Target, a C_GCAxxG_C_C family protein from Ruminococcus: MKENAIKAAEYHKSGLSCSASVLSAFRNEISLDEKQAVLTAMPMAGGRMTKCGAVLAAEYVIRNKYPDDIAEKKVNDFEKKFISMNKSVICRELKGTGTGKVLRSCRGCVMDSAEILSEIIQDNNV

Starting nanobody, numbered sequentially along the chain: QVQLVESGGGLVQPGRSLRLSCAASGYPLSLYAVAWYRQAPGKQRELVASINILGNTYYADSVKGRFTISRDNGKNTVYLQMNSLKPEDTAVYYCNVKIFDYWGQGTQVTVSS

Folding the sequences together gives this model.
Amino acid sequence: MKENAIKAAEYHKSGLSCSASVLSAFRNEISLDEKQAVLTAMPMAGGRMTKCGAVLAAEYVIRNKYPDDIAEKKVNDFEKKFISMNKSVICRELKGTGTGKVLRSCRGCVMDSAEILSEIIQDNNV
Amino acid sequence: QVQLVESGGGLVQPGRSLRLSCAASGYPLSLYAVAWYRQAPGKQRELVASINILGNTYYADSVKGRFTISRDNGKNTVYLQMNSLKPEDTAVYYCNVKIFDYWGQGTQVTVSS
Repeated sequence: MKENAIKAAEYHKSGLSCSASVLSAFRNEISLDEKQAVLTAMPMAGGRMTKCGAVLAAEYVIRNKYPDDIAEKKVNDFEKKFISMNKSVICRELKGTGTGKVLRSCRGCVMDSAEILSEIIQDNNV
Repeated sequence: QVQLVESGGGLVQPGRSLRLSCAASGYPLSLYAVAWYRQAPGKQRELVASINILGNTYYADSVKGRFTISRDNGKNTVYLQMNSLKPEDTAVYYCNVKIFDYWGQGTQVTVSS
């Protein structure tokens, strides 16, 4: 398990939201401090958007680390990998709201998002 | 929810300039990438320009050299300076904070003799 995935899981255990946990673990990749990362992640949390907050935070890092055309490709690759693992990027579906079947725990989504994001960032020389 | 307000549109003659503004209430735009899109009648919305939190910009080929996106964090506003306007630039212009996928009412730009 990559160091930033461990950090993101520990942030989540300490009480940060799914989005804040991922963004805080990767904040240095886009030159945010801790306060900025938490503030930036706040609108992504709590089911305020359709997509999972951990997924949104990972995509935010990609879109602000890479130029637009490269970022769109990497976001697509991120989502494909996440869906292959968890069947969805939709918060309600992952939690099993309405179906009663949890596809992935919130902490699991945090860990998976951070792991995939670490791979994408380290694969700069594809 | 995030609210974005576009302004600065109008009717102008070809070759003239306009400056569009995108203002947000209740949160700092400096923490988000912002893009300008436009939509002409009967066409799909197209990306015109964007600026990310590091200041890197992107421009569609159709506007490169004529349009400039900029950010004023002190006013919590992003601008689109549109020079050498052409009739083909006629559209409703929208600003968007990409991560939110949220759209305002837009501002009409009409370039006509």

The site is mostly helical. It combines a largely nonpolar stretch of the target, including I30, L32, L39, P43, L56 and Y60, with a polar one around R63, N64 and D68. All three CDRs reach it. Nothing here has been made or assayed, so structures and outcomes alike are computed. Each mutant is compared with the reference, the best design up to that point.

## Mutant 1: position 33

With A to L at position 33, predicted affinity rises. In CDR1, the alanine only grazes target N64, whereas leucine packs against target R63. The longer side chain probably reaches nonpolar surface on the arginine that a methyl group cannot. This mutant becomes the reference.

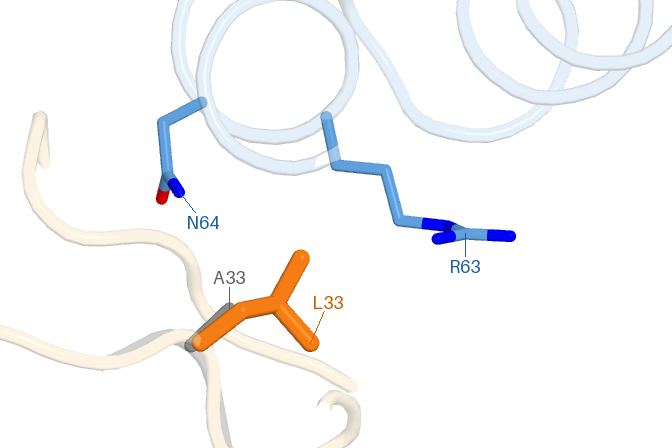
A to L at position 33 beside target R63 and N64, with the old side chain gray, the new one orange and target residues blue. Dashes in these pictures mark polar contacts in a single prediction; the text goes by what most predictions agree on, which may be fewer bonds.

## Mutant 2: position 52

N to Q at position 52 is predicted to be harmless, with no clear gain. The CDR2 asparagine hydrogen-bonds to the backbone of target N64, while glutamine bonds to the backbone of target R63 and Y66. Both pack on N64, and the mutant adds packing between binder Y32 and target Y60. Either amide seems to find a partner, and the reference stays.

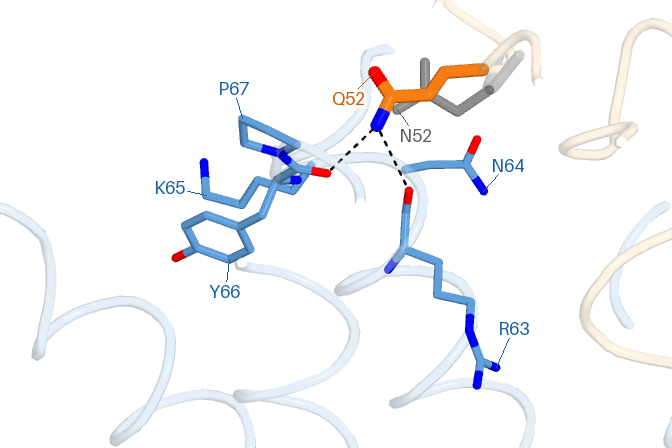
N to Q at position 52, with target R63 through P67.

## Mutant 3: position 50

S to Y at position 50 makes predicted binding much weaker. The reference's CDR2 serine sits at the edge of contact with target D68, and the tyrosine version cannot be placed with confidence. The ring may be too large for the space.

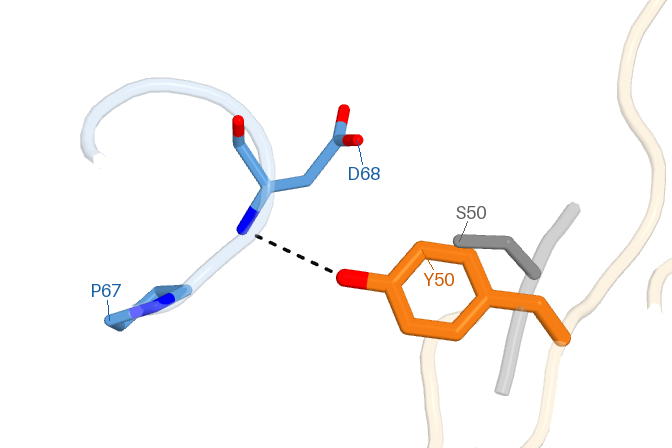
S to Y at position 50, near target P67 and D68.

## Mutant 4: position 100

The calculation strongly disfavors F to K at position 100. This CDR3 phenylalanine rests on target P43 and M49; with lysine, no reliable complex emerges. A charged tip is plausibly a poor match for that nonpolar surface.

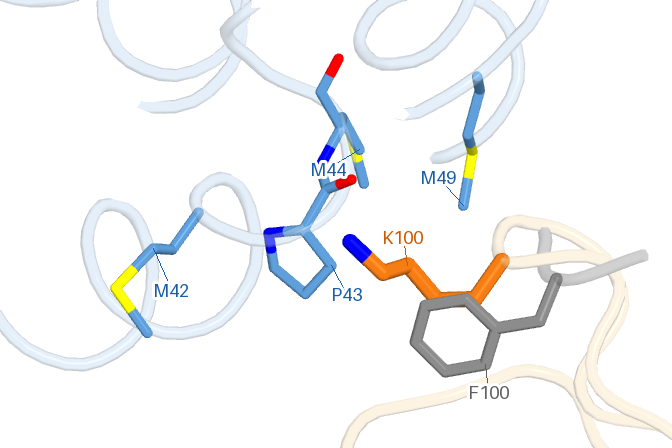
F to K at position 100, laid onto the reference pose, with target P43, M44 and M49.

## Mutant 5: position 53

After I to Y at position 53, predicted affinity falls sharply. The CDR2 isoleucine nestles among target I30, L32, Y60 and N64, and its backbone hydrogen-bonds to N64. Tyrosine leaves the binding mode uncertain, perhaps because a long, flat ring fits poorly where a compact branched group sits.

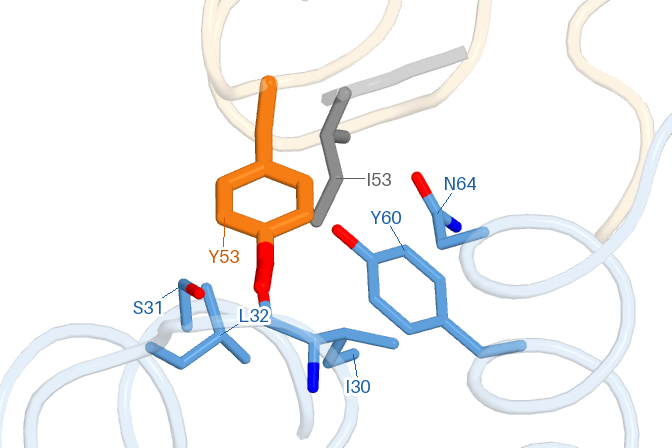
I to Y at position 53, among target I30, L32, Y60 and N64.

## Mutant 6: position 58

Y to K at position 58 is predicted to be very harmful. The CDR2 tyrosine lies against target D68. Lysine could in principle pair with that acid, yet it yields no dependable pose, suggesting that opposite charge cannot replace the ring's packing.

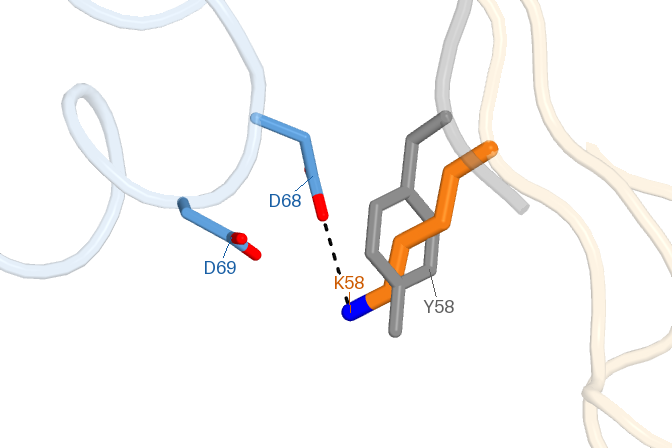
Y to K at position 58, next to target D68 and D69.

## Mutant 7: position 32

The modelled interaction gets far weaker with Y to D at position 32. In CDR1, the tyrosine both packs on target T40 and hydrogen-bonds to its backbone. The aspartate version has no well-defined placement. A short acid probably lacks the reach and surface for either job.

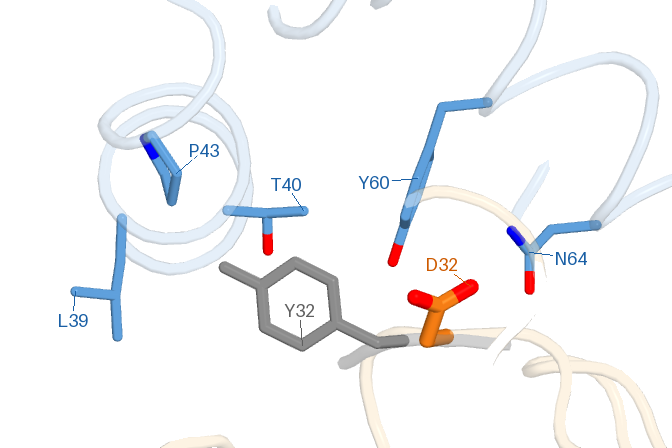
Y to D at position 32, with target L39, T40, P43 and Y60.

## Mutant 8: position 53

I to T at position 53 sends predicted affinity steeply down. Threonine keeps isoleucine's branching but is smaller and polar, and the model cannot settle on a complex. Together with the tyrosine result, this suggests that the hollow by target I30 and L32 needs a closely fitting nonpolar group.

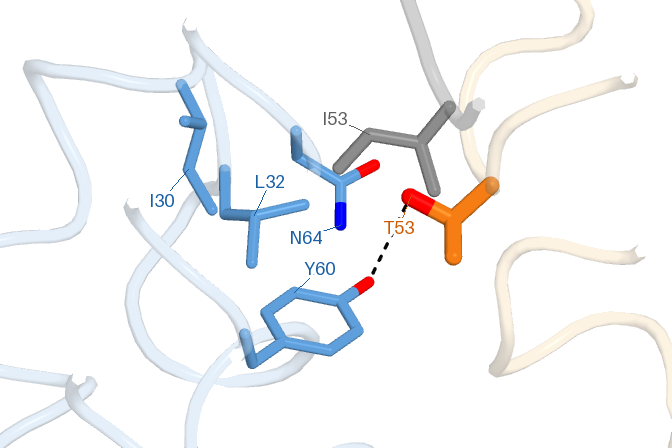
I to T at position 53, facing target I30, L32, Y60 and N64.

## Mutant 9: position 31

L to H at position 31 is heavily disfavored by the calculation. The CDR1 leucine packs against target Q36 and L39, with its backbone hydrogen-bonded to target Y60. Histidine gives no trustworthy arrangement; its rigid, polar ring may be unable to reproduce that fit.

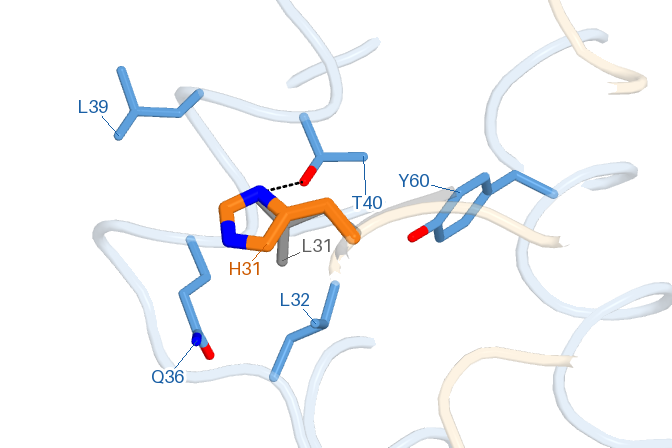
L to H at position 31, alongside target Q36, L39 and Y60.

## Mutant 10: positions 54 and 100

Combining L to Q at position 54 with F to L at position 100 makes predicted binding much stronger. In CDR2, the old leucine only brushes target I30 and N64, while glutamine packs on I30 and hydrogen-bonds to the N64 backbone. In CDR3, the new leucine keeps target P43 but gives up M49. The added bond is a plausible contributor, though neither swap is tested alone. Both enter the reference.

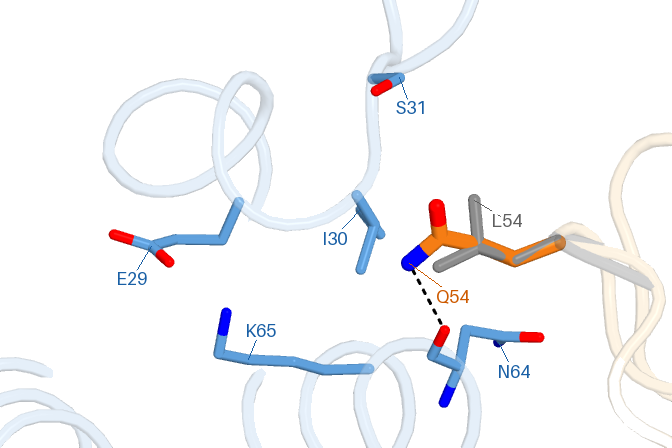
L to Q at position 54, with target E29, I30, N64 and K65.

## Mutant 11: positions 58 and 99

Pairing Y to G at position 58 with I to L at position 99 is predicted to be very harmful. Glycine scarcely reaches target D68. The CDR3 isoleucine contacts target M44, L56, E59 and Y60, of which leucine retains only M44 and L56. Binder K98 also stops packing on target R63. Packing thins at both positions, so either swap could be responsible.

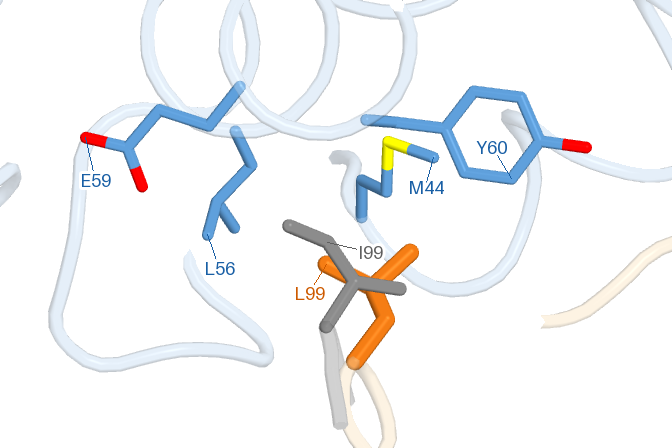
I to L at position 99, with target M44, L56, E59 and Y60.

## Mutant 12: positions 53 and 99

With I to L at position 53 and I to D at position 99, the modelled interaction gets much weaker. Leucine preserves the contacts with target I30, L32 and N64. Aspartate forms a salt bridge to target R63 and still touches Y60, but loses M44, L56 and E59. That lost packing is the likelier cause, although the pair cannot show that leucine is harmless.

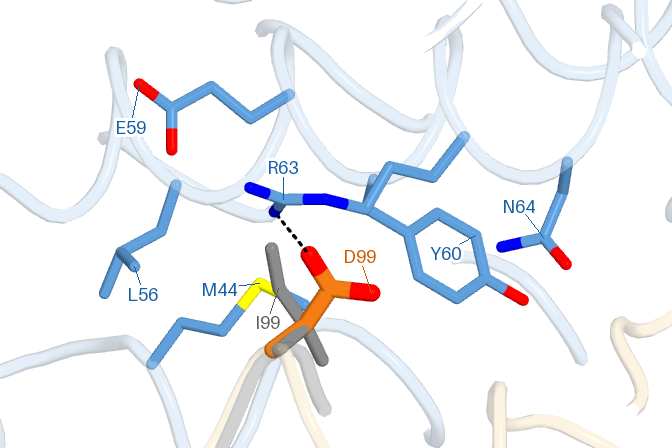
I to D at position 99, among target M44, L56, E59, Y60 and R63.

## Mutant 13: positions 58 and 100

Predicted affinity falls a long way for Y to L at position 58 plus L to R at position 100. The reference packs on target D68 and P43 through these positions, while the mutant cannot be reliably positioned. Losing the ring echoes mutant 6 and adding a charge echoes mutant 4, but their shares cannot be separated.

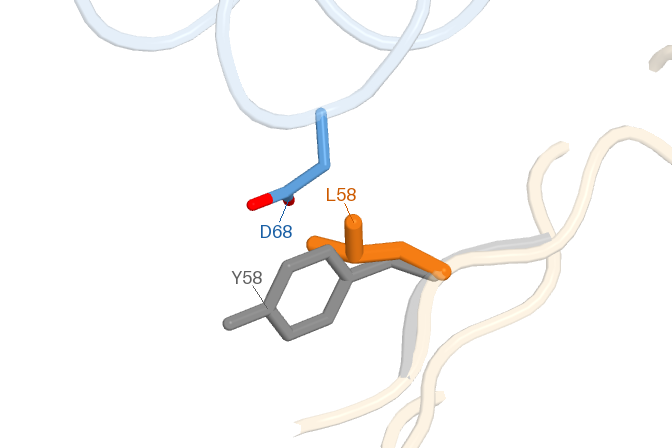
Y to L at position 58, laid onto the reference pose, beside target D68.

## Mutant 14: positions 28 and 102

P to Q at position 28 with Y to Q at position 102 leaves predicted binding about the same. The CDR1 proline only skims target L39, as the CDR3 tyrosine does target P43, and neither glutamine makes lasting contact. Both positions appear peripheral, and the reference is unchanged.

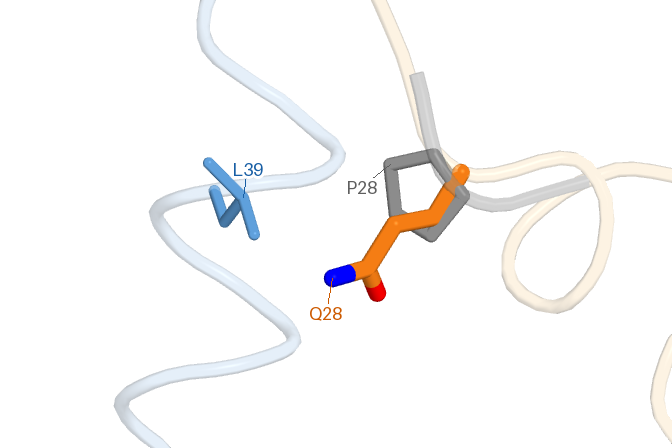
P to Q at position 28, near target L39.

## Mutant 15: position 27

Y to M at position 27 is predicted to be helpful. The CDR1 tyrosine packs on target P43, whereas methionine has no consistent contact with the target, so the contacts do not explain the gain. The swap joins the reference.

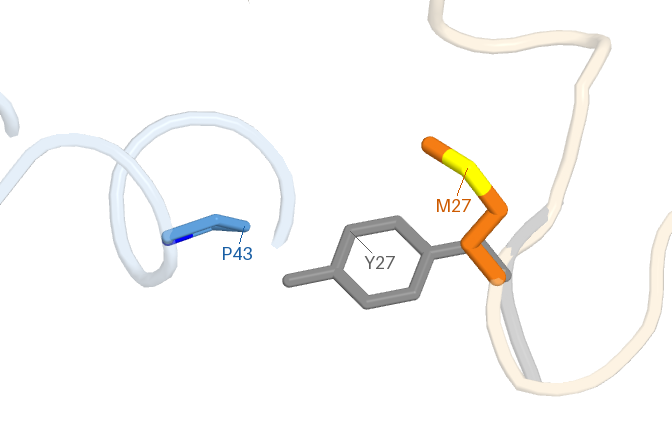
Y to M at position 27, near target P43.

## Mutant 16: position 99

For I to Y at position 99, predicted binding is weaker. Tyrosine packs on target R63 and hydrogen-bonds to R63 and E72, abandoning M44, L56, E59 and Y60. Elsewhere, binder P28, Y32 and Q54 gain contacts with target L39, P43 and I30, respectively. Binder I53 loses target L32, and binder K98 moves away from target R63. The new contacts apparently do not repay the lost packing.

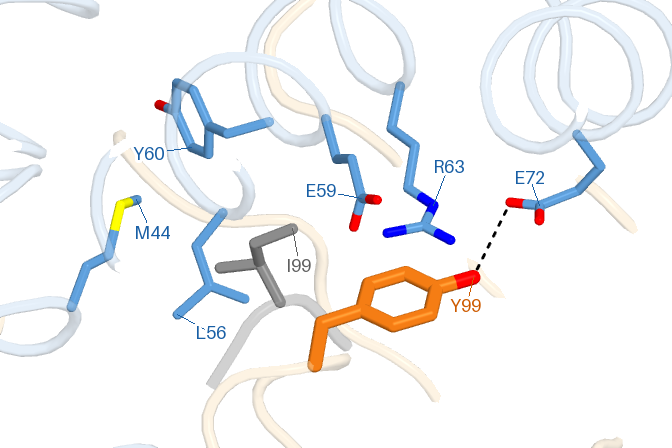
I to Y at position 99, with target M44, L56, E59, Y60, R63 and E72.

## The overall best

Mutant 15 comes out on top, with a confidently modelled interface and much stronger predicted binding than the start. It carries Y to M at position 27, A to L at position 33, L to Q at position 54 and F to L at position 100.

Final sequence: QVQLVESGGGLVQPGRSLRLSCAASGMPLSLYLVAWYRQAPGKQRELVASINIQGNTYYADSVKGRFTISRDNGKNTVYLQMNSLKPEDTAVYYCNVKILDYWGQGTQVTVSS

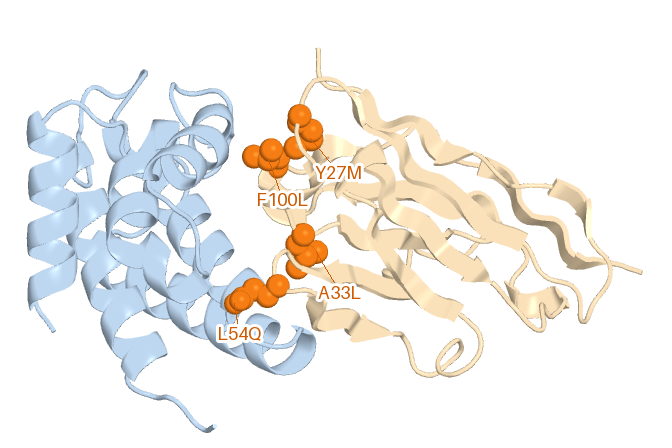
The final complex, target pale blue and binder pale orange, with side chains that differ from the start as orange spheres.

## What this target wants

The predictions favor a core of well-fitted aliphatic side chains: binder L31 against target Q36 and L39, binder I53 by target I30 and L32, and binder I99 across target M44, L56, E59 and Y60. They favor keeping tyrosine at binder positions 32 and 58, against target T40 and D68, and a nonpolar residue at position 100, over target P43.

Amides at binder positions 52 and 54 suit the target backbone around R63 and N64. Leucine at position 33 and methionine at position 27 are also favored, though neither is a prominent contact in the final model. Binder K98 forms a salt bridge with target E72 there, but is never varied.

The calculations argue against a bulky ring at position 50, tyrosine at 53 or 99, and polar or charged replacements at the core positions. Here, a new salt bridge or hydrogen bond is not predicted to make up for lost nonpolar packing.